Fitting a nanobody to an acidic site on a DUF3194 protein

An acidic surface with exposed hydrophobic side chains poses a double problem: a binder has to cover the greasy patches without burying carboxylates or backbone groups that lack a partner. The DUF3194 domain-containing protein from Halobacteria presented such a site, where a helix lay beside the edge of a strand.

Target sequence: MPTDDEVVATASEAAEGMIFSRYKRSAVRDLDITVGFEDGILDIDIYLNPPDDADPDPEAVVEEAIQAAESAVDELFADE

Starting nanobody: QVQLQESGGGLVQPGGSLRLSCAASGFTISSRFMYWVRQAPEKGLEWVSTISASSGVPYYKDSVKGRFTVSRDNAKNTLYLQMNSLKPEDAAQYYCARGRLSNGSLFYRGQGTQVTVSS

Modelled complex:
């Protein structure tokens, strides 16, 4: 059984990885990823301060990052 | 625009069964963790069940484990909750939900569907 800490770390790493697959690290002004796993709910909250006139669209990138985090946690649970 | 619409609730006797449906639009349900939550008159929102993303791994609150089954039909973009062996304590407004938005604590959820269990 994965621990809450393993779930949080897995989700955070996947979300961060997706974001920096779309933007250079030096171009991102601020990134804050908060993950919780309580009462059977995976809660992913991302604050992204992207480069000016960002391409790709920051809202789409955040959505991709959430999906990447959920997929990584999905794989973690499937290995049990 | 993300929308969720629950249906299938009703009145059943204790020990009865119901199947709830949740029609989703604006996103693909298999790409996200999906939840069933419920609210009874004297309680806040209570988590009931989770189904994970592409792998479809189900999780249940202990009190419903073995009685409820979460599933989905990806072709119809619809989530289901099969509820068997219903008890009076299962009576509630049931909602399907998708997780929180960044910077907020909102679930995307519908208006819910009422389940009433009476002898």
């Amino acid at each position: 059984m994965p621990t809450d800490d393993e779930v949080v770390a897995t989700a955070s790493e996947a979300a961060e990885g997706m974001i920096f697959s779309r933007y250079k690290r030096s171009a991102v002004r601020d990134l804050d990823i908060t993950v919780g796993f309580e009462d059977g709910i995976l809660d992913i909250d991302i604050y992204l301060n992207p480069p000016d006139d960002a391409d790709p669209d920051p809202e789409a990138v955040v959505e991709e990052a959430i999906q990447a985090a959920e997929s990584a946690v999905d794989e973690l649970f499937a290995d049990e | 625009q993300v929308q969720l619409q629950e249906s299938g609730g009703g009145l059943v006797q204790p020990g009865g069964s119901l199947r709830l449906s949740c029609a989703a639009s604006g996103f693909t349900i298999s790409s996200r963790f999906m939840y069933w939550v419920r609210q009874a008159p004297e309680k806040g929102l209570e988590w009931v069940s989770t189904i994970s993303a592409s792998s479809g791994v189900p999780y249940y609150k202990d009190s419903v484990k073995g009685r409820f089954t979460v599933s989905r039909d990806n072709a119809k973009n619809t989530l289901y909750l099969q509820m068997n062996s219903l008890k009076p304590e299962d009576a509630a407004q049931y909602y399907c939900a998708r997780g929180r938005l960044s910077n907020g604590s909102l679930f995307y959820r519908g208006q819910g569907t009422q389940v009433t269990v009476s002898s």

All structures and binding changes described here came from computation, and none was checked by experiment. Numbering is sequential along each chain rather than by an antibody scheme, and residues belong to the nanobody unless marked as the target's.

In the starting model, R32 of CDR1 formed a salt bridge with target E70, while F33 lay against target L42, E70, V73 and D74. In CDR2, S52, S54 and S55 hydrogen-bonded to target D74, and Y59 rested on target F77. Y35, W47, T50 and CDR3 met the target's strand and adjoining loop. Each variant was built on the best design so far, called the working design.

1. Mutating Y to T at position 35, S to R at position 55 and S to L at position 102 was predicted to diminish binding greatly. Y35 had covered target I41 and hydrogen-bonded to the backbone of target L42, while S55 had bonded to target D74 and S102 to the backbone of target I46. The variant could not be placed reliably, so the loss could not be traced to any one contact.

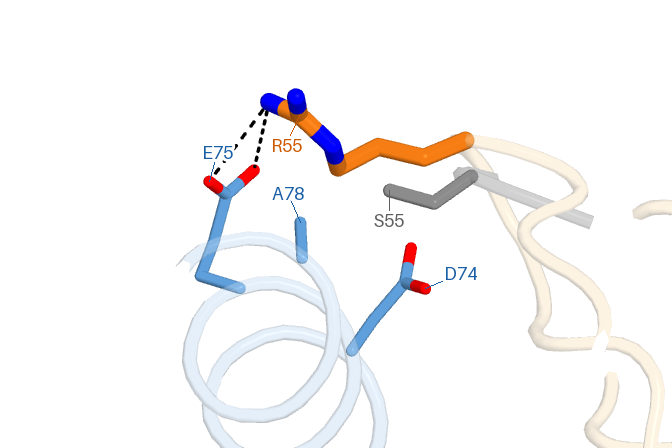
S to R at position 55 near target D74, E75 and A78, with the old side chain gray, the new one orange and target residues blue. Dashes in these pictures mark polar contacts in a single prediction; only those that persist from model to model count as bonds in the text.

2. S to Y at position 31 with R to P at position 100 gave a large predicted boost in binding. Residue 31 only grazed the target before and after. Residue 100 traded a salt bridge with target D43 for packing against target I44, and T50 and Y59 settled onto target G40. Proline may have stiffened CDR3 in a useful shape, though neither mutation was tested alone. This became the working design.

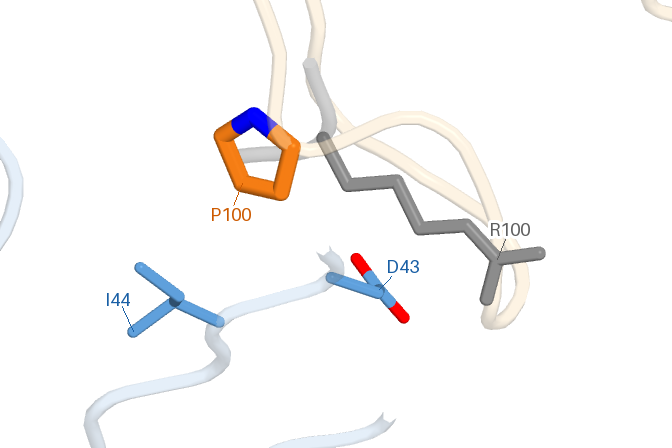
R to P at position 100, with target D43 and I44.

3. Together, P to R at position 100, S to R at position 102 and N to L at position 103 were predicted to diminish binding. R100 formed salt bridges with target D43 and D45, and L103 reached target Y47. However, residue 102 lost the hydrogen bond it now made to target D43, and S54 lost one to target D74. Extra charge pairing apparently did not make up for what was given up.

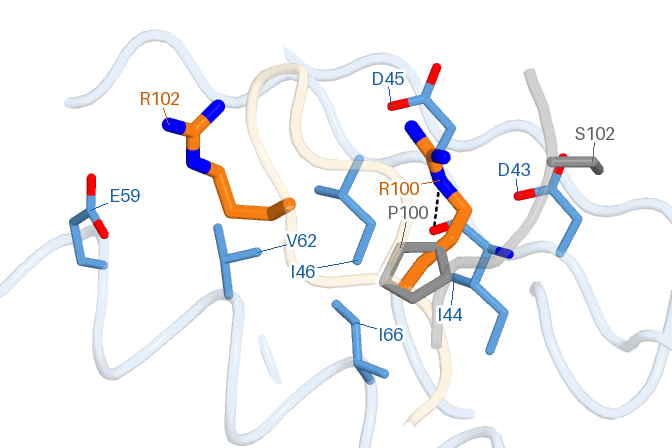
P to R at position 100 and S to R at position 102, with target residues including D43, I44, D45 and I46.

4. S to P at position 52 sharply diminished predicted binding. The serine had hydrogen-bonded to target D74, and no dependable arrangement emerged for the variant. Proline has no hydroxyl and restricts the backbone, so it may have both removed that bond and distorted CDR2.

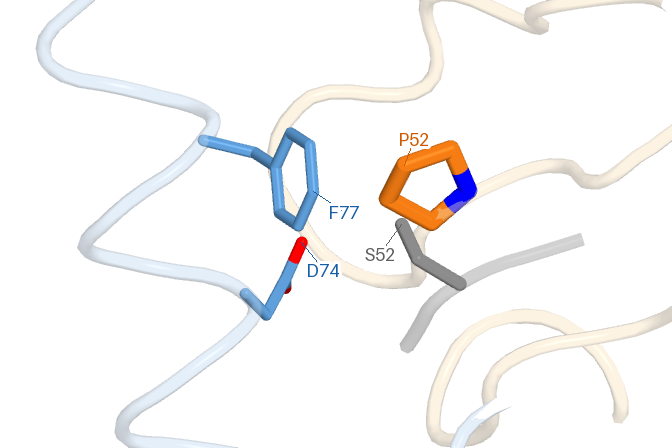
S to P at position 52, with target D74 and F77.

5. Binding was predicted to diminish with F to Y at position 33, S to G at position 54 and Y to W at position 59. Y33 lost the phenylalanine's contacts with target V73 and F77, while G54 and its neighbor A53 largely let go of target D74. W59 added a contact with target F37. A hydroxyl may have suited the nonpolar patch around residue 33 poorly, but a looser CDR2 was equally plausible.

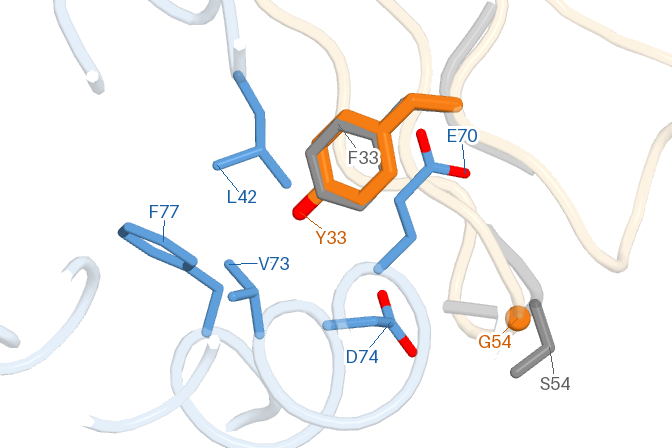
F to Y at position 33 and S to G at position 54, with target L42, E70, V73, D74 and F77.

6. Combining F to I at position 33 with S to D at position 54 was predicted to diminish binding severely. F33 had spanned the target's strand and helix, and S54 had bonded to target D74. The variant had no trustworthy bound model. Branched isoleucine may have been unable to replace the broad ring, although the pair did not isolate that effect.

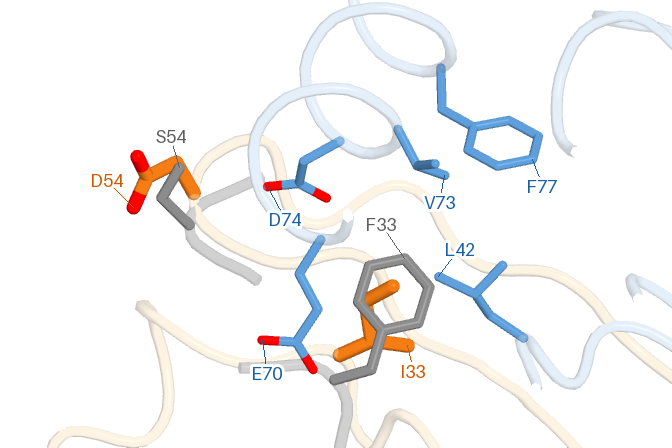
F to I at position 33 and S to D at position 54, with target L42, E70, V73, D74 and F77.

7. Y to F at position 59 was predicted to boost binding. The ring kept its contacts with target G40 and F77 and added target M1 and F37, although R32 lost a salt bridge with target E63. Removing the hydroxyl probably let the ring sit more comfortably among nonpolar groups. The mutation was carried into the working design.

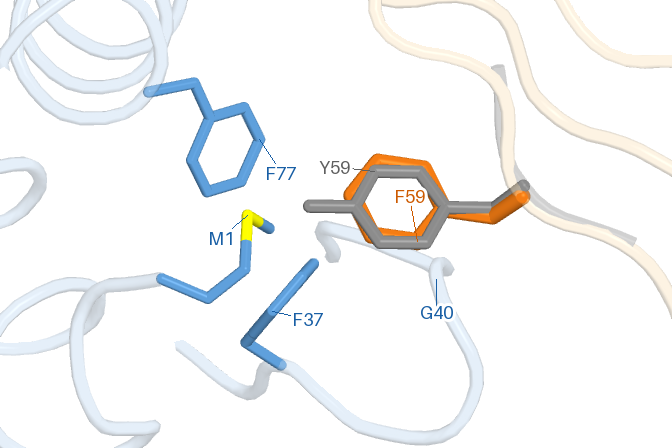
Y to F at position 59, with target M1, F37, G40 and F77.

8. Changing S to G at position 55 diminished predicted binding. The backbone hydrogen bond to target D74 survived, while the serine's other bonds to that residue disappeared. Those bonds need not have been the cause, because glycine also makes a loop more flexible and costlier to order.

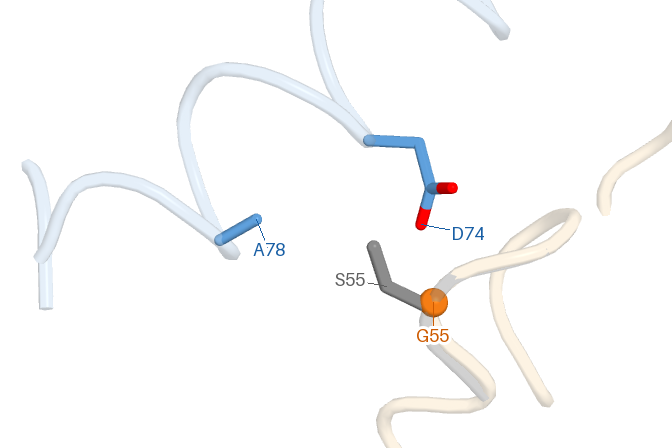
S to G at position 55, with target D74 and A78.

9. G to H at position 56 plus R to H at position 98 was predicted to diminish binding greatly. G56 had only brushed target D74, but R98 had formed a salt bridge with target E63. Neither histidine held a lasting contact, and F33 shifted off target L42. Both the lost charge pair and a disturbed CDR2 turn could have contributed.

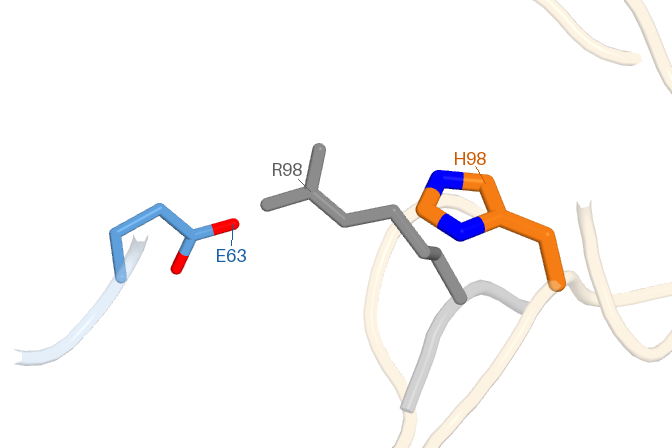
R to H at position 98, with target E63.

10. On its own, R to L at position 98 was predicted to diminish binding. Leucine gave up the salt bridge with target E63 and found no stable partner. With no other contact changing, this suggested that a long, positive side chain was useful here.

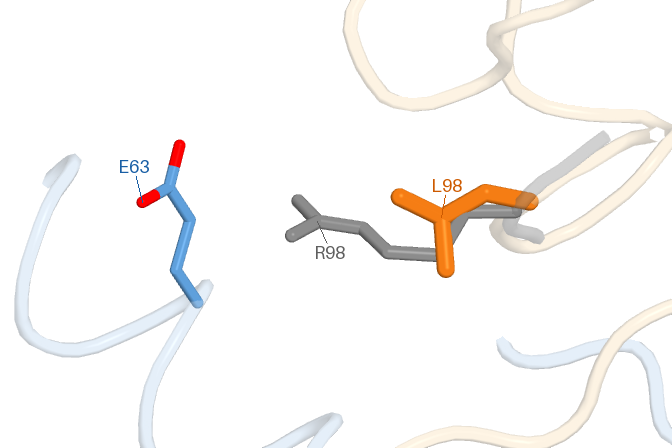
R to L at position 98, with target E63.

11. With S to H at position 52, predicted binding diminished steeply. Histidine still touched target F77 but lost the hydrogen bond to target D74. A53 also lost its backbone bond to target D74, and F33 parted from target F77. The ring was probably too bulky for the close fit around this carboxylate.

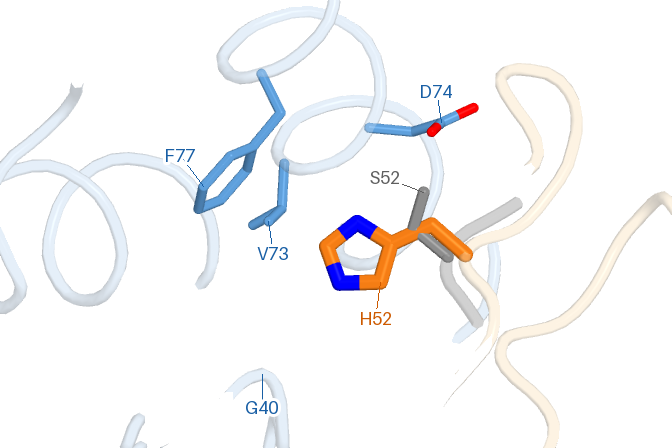
S to H at position 52, with target G40, V73, D74 and F77.

12. T to Q at position 50 was predicted to diminish binding. Threonine had touched target G40 and bonded to its backbone, whereas the longer glutamine reached target I41 and L42 and bonded to the latter's backbone. Meanwhile W47, F59 and L101 lost contacts with target G40, F37 and I41, respectively. The new interactions seemed to come at the neighbors' expense.

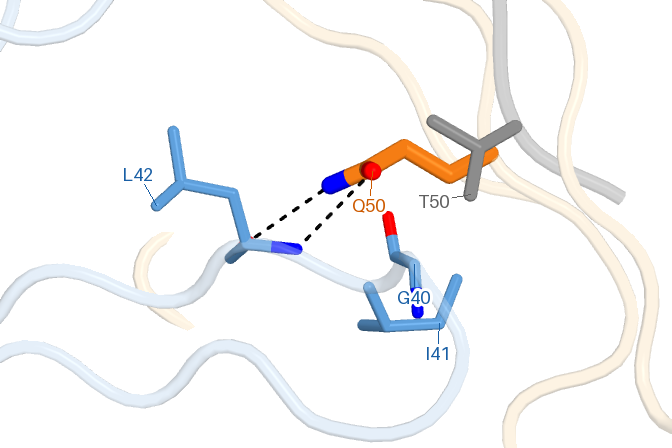
T to Q at position 50, with target G40, I41 and L42.

13. S to A at position 55 left predicted binding essentially unchanged. Like glycine, alanine kept only the backbone hydrogen bond to target D74. The serine hydroxyl therefore looked dispensable, and glycine's penalty more likely reflected flexibility or the missing side-chain carbon. The working design retained serine.

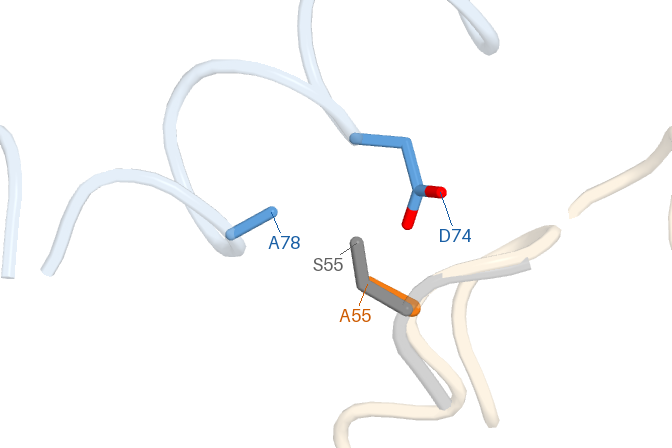
S to A at position 55, with target D74 and A78.

14. Pairing V to A at position 57 with L to V at position 101 was predicted to diminish binding. Residue 57 still touched target F77, though S52 no longer did. L101 had rested on target I41 and made a backbone hydrogen bond to target D43, but valine scarcely reached either. Either shortened side chain could have been responsible.

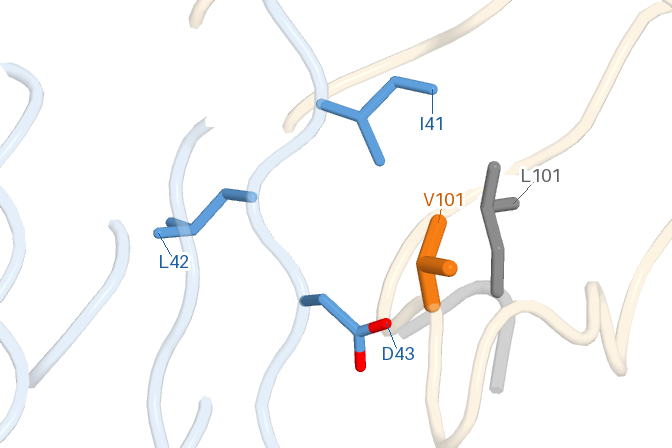
L to V at position 101, with target I41, L42 and D43.

15. L to V at position 101 alone also diminished predicted binding. Here valine kept contact with target I41, but both it and S102 lost their hydrogen bonds to target D43. Branching close to the backbone may have pulled this stretch of CDR3 out of line with the strand.

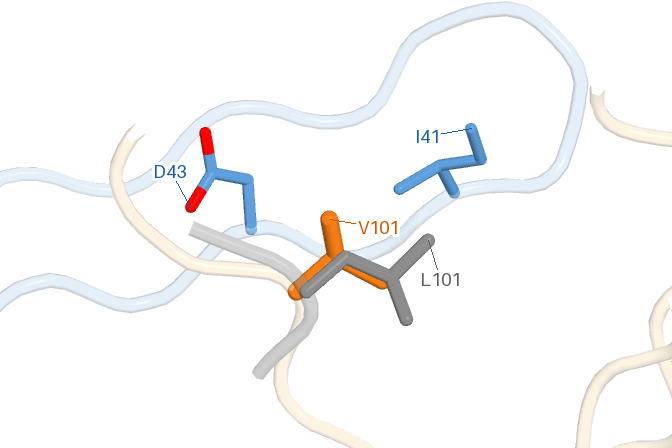
L to V at position 101, with target I41 and D43.

16. Mutating R to Y at position 32 was predicted to diminish binding. Tyrosine stayed against target Q67 but lost both the packing and the salt bridge with target E70. A neutral ring appeared to be a poor substitute for a positive charge beside this acidic helix.

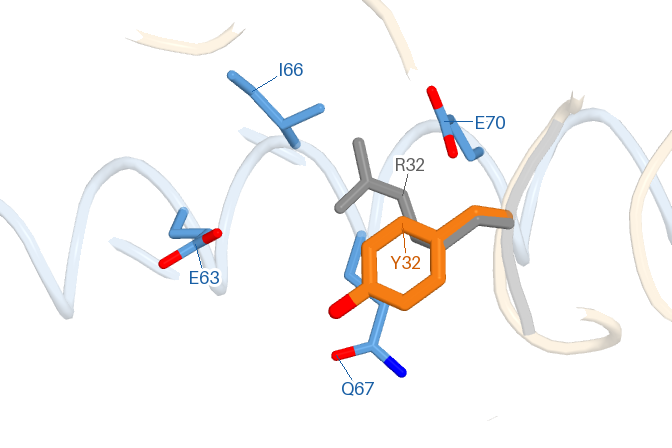
R to Y at position 32, with target E63, I66, Q67 and E70.

17. For S to G at position 55 with F to K at position 59, the prediction was greatly diminished binding. S55 had bonded to target D74 and F59 had covered target M1, F37, G40 and F77, but the new contacts could not be established. Glycine alone had cost less, suggesting that a charge in the aromatic patch added to the damage.

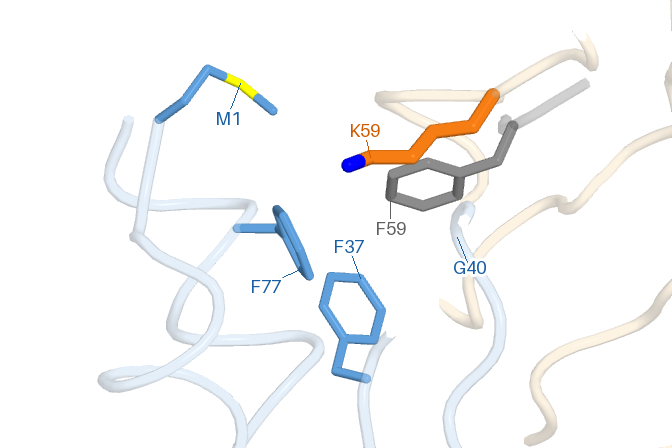
F to K at position 59, with target M1, F37, G40 and F77.

18. S to H at position 52 together with P to R at position 100 was predicted to diminish binding heavily. S52 had bonded to target D74, and P100 had nestled against target I44 and I66. No reliable complex was obtained. Because H52 alone had been very costly, the arginine's share remained unclear.

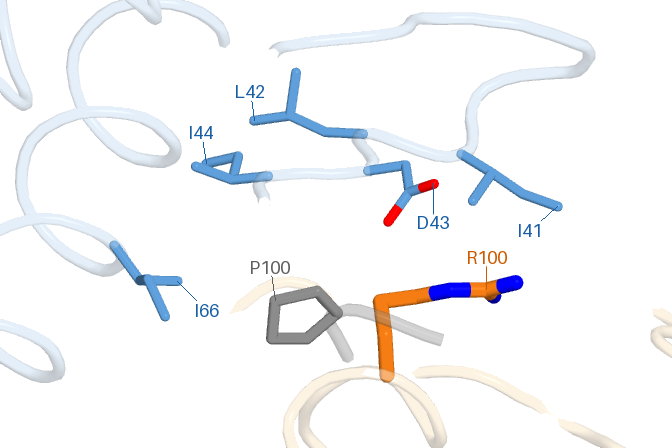
P to R at position 100, with target I41, L42, D43, I44 and I66.

19. The combination of S to T at position 52, S to D at position 54 and N to Y at position 103 was predicted to boost binding. T52 preserved the hydrogen bond to target D74, while D54 kept only its backbone bond there. N103 had skimmed target D45, and Y103 had no consistent contact. F33 gained contact with target D74 but lost target F77. These contacts did not explain the gain, and no single mutation could be credited. All three entered the working design.

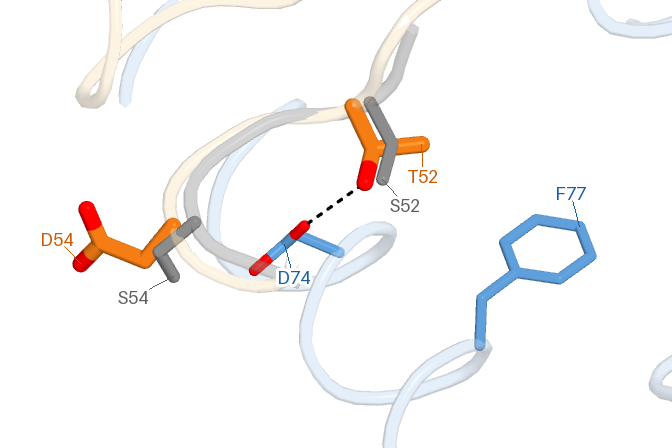
S to T at position 52 and S to D at position 54, with target D74 and F77.

Variant 19 was the best design overall, carrying Y31, T52, D54, F59, P100 and Y103. Its interface was modelled with confidence, and its predicted binding was far better than that of the starting nanobody.

Final sequence: QVQLQESGGGLVQPGGSLRLSCAASGFTISYRFMYWVRQAPEKGLEWVSTITADSGVPFYKDSVKGRFTVSRDNAKNTLYLQMNSLKPEDAAQYYCARGPLSYGSLFYRGQGTQVTVSS

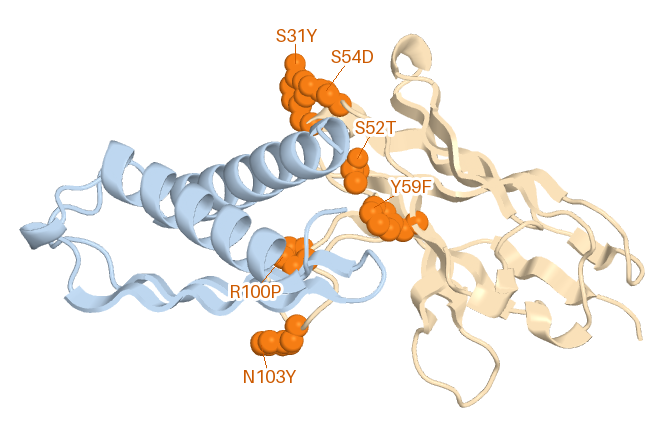
The whole final complex, with the target pale blue, the binder pale orange and side chains that differ from the start as orange spheres.

Against this target, the predictions favored phenylalanine at position 33, between target L42 and V73, and at position 59, against target F37 and F77. They favored arginine at positions 32 and 98, paired with target E70 and E63. Target D74 was best held by the CDR2 backbone and a small hydroxyl-bearing residue at position 52, with serine or alanine at 55. Along the strand and loop, the preferred designs kept Y35 and T50 bonded to the target's backbone, W47 over target I41, and L101 and S102 bonded to target D43, with proline at 100 against target I44 and I66.

The predictions disfavored histidine or proline at position 52, glycine at 55, glutamine at 50, valine at 101 and the loss of either paired arginine. Every variant that introduced arginine or lysine also fared worse, though always alongside other mutations. Even on this acidic surface, the models seemed to reward positive charge only where it left packing and backbone hydrogen bonds intact.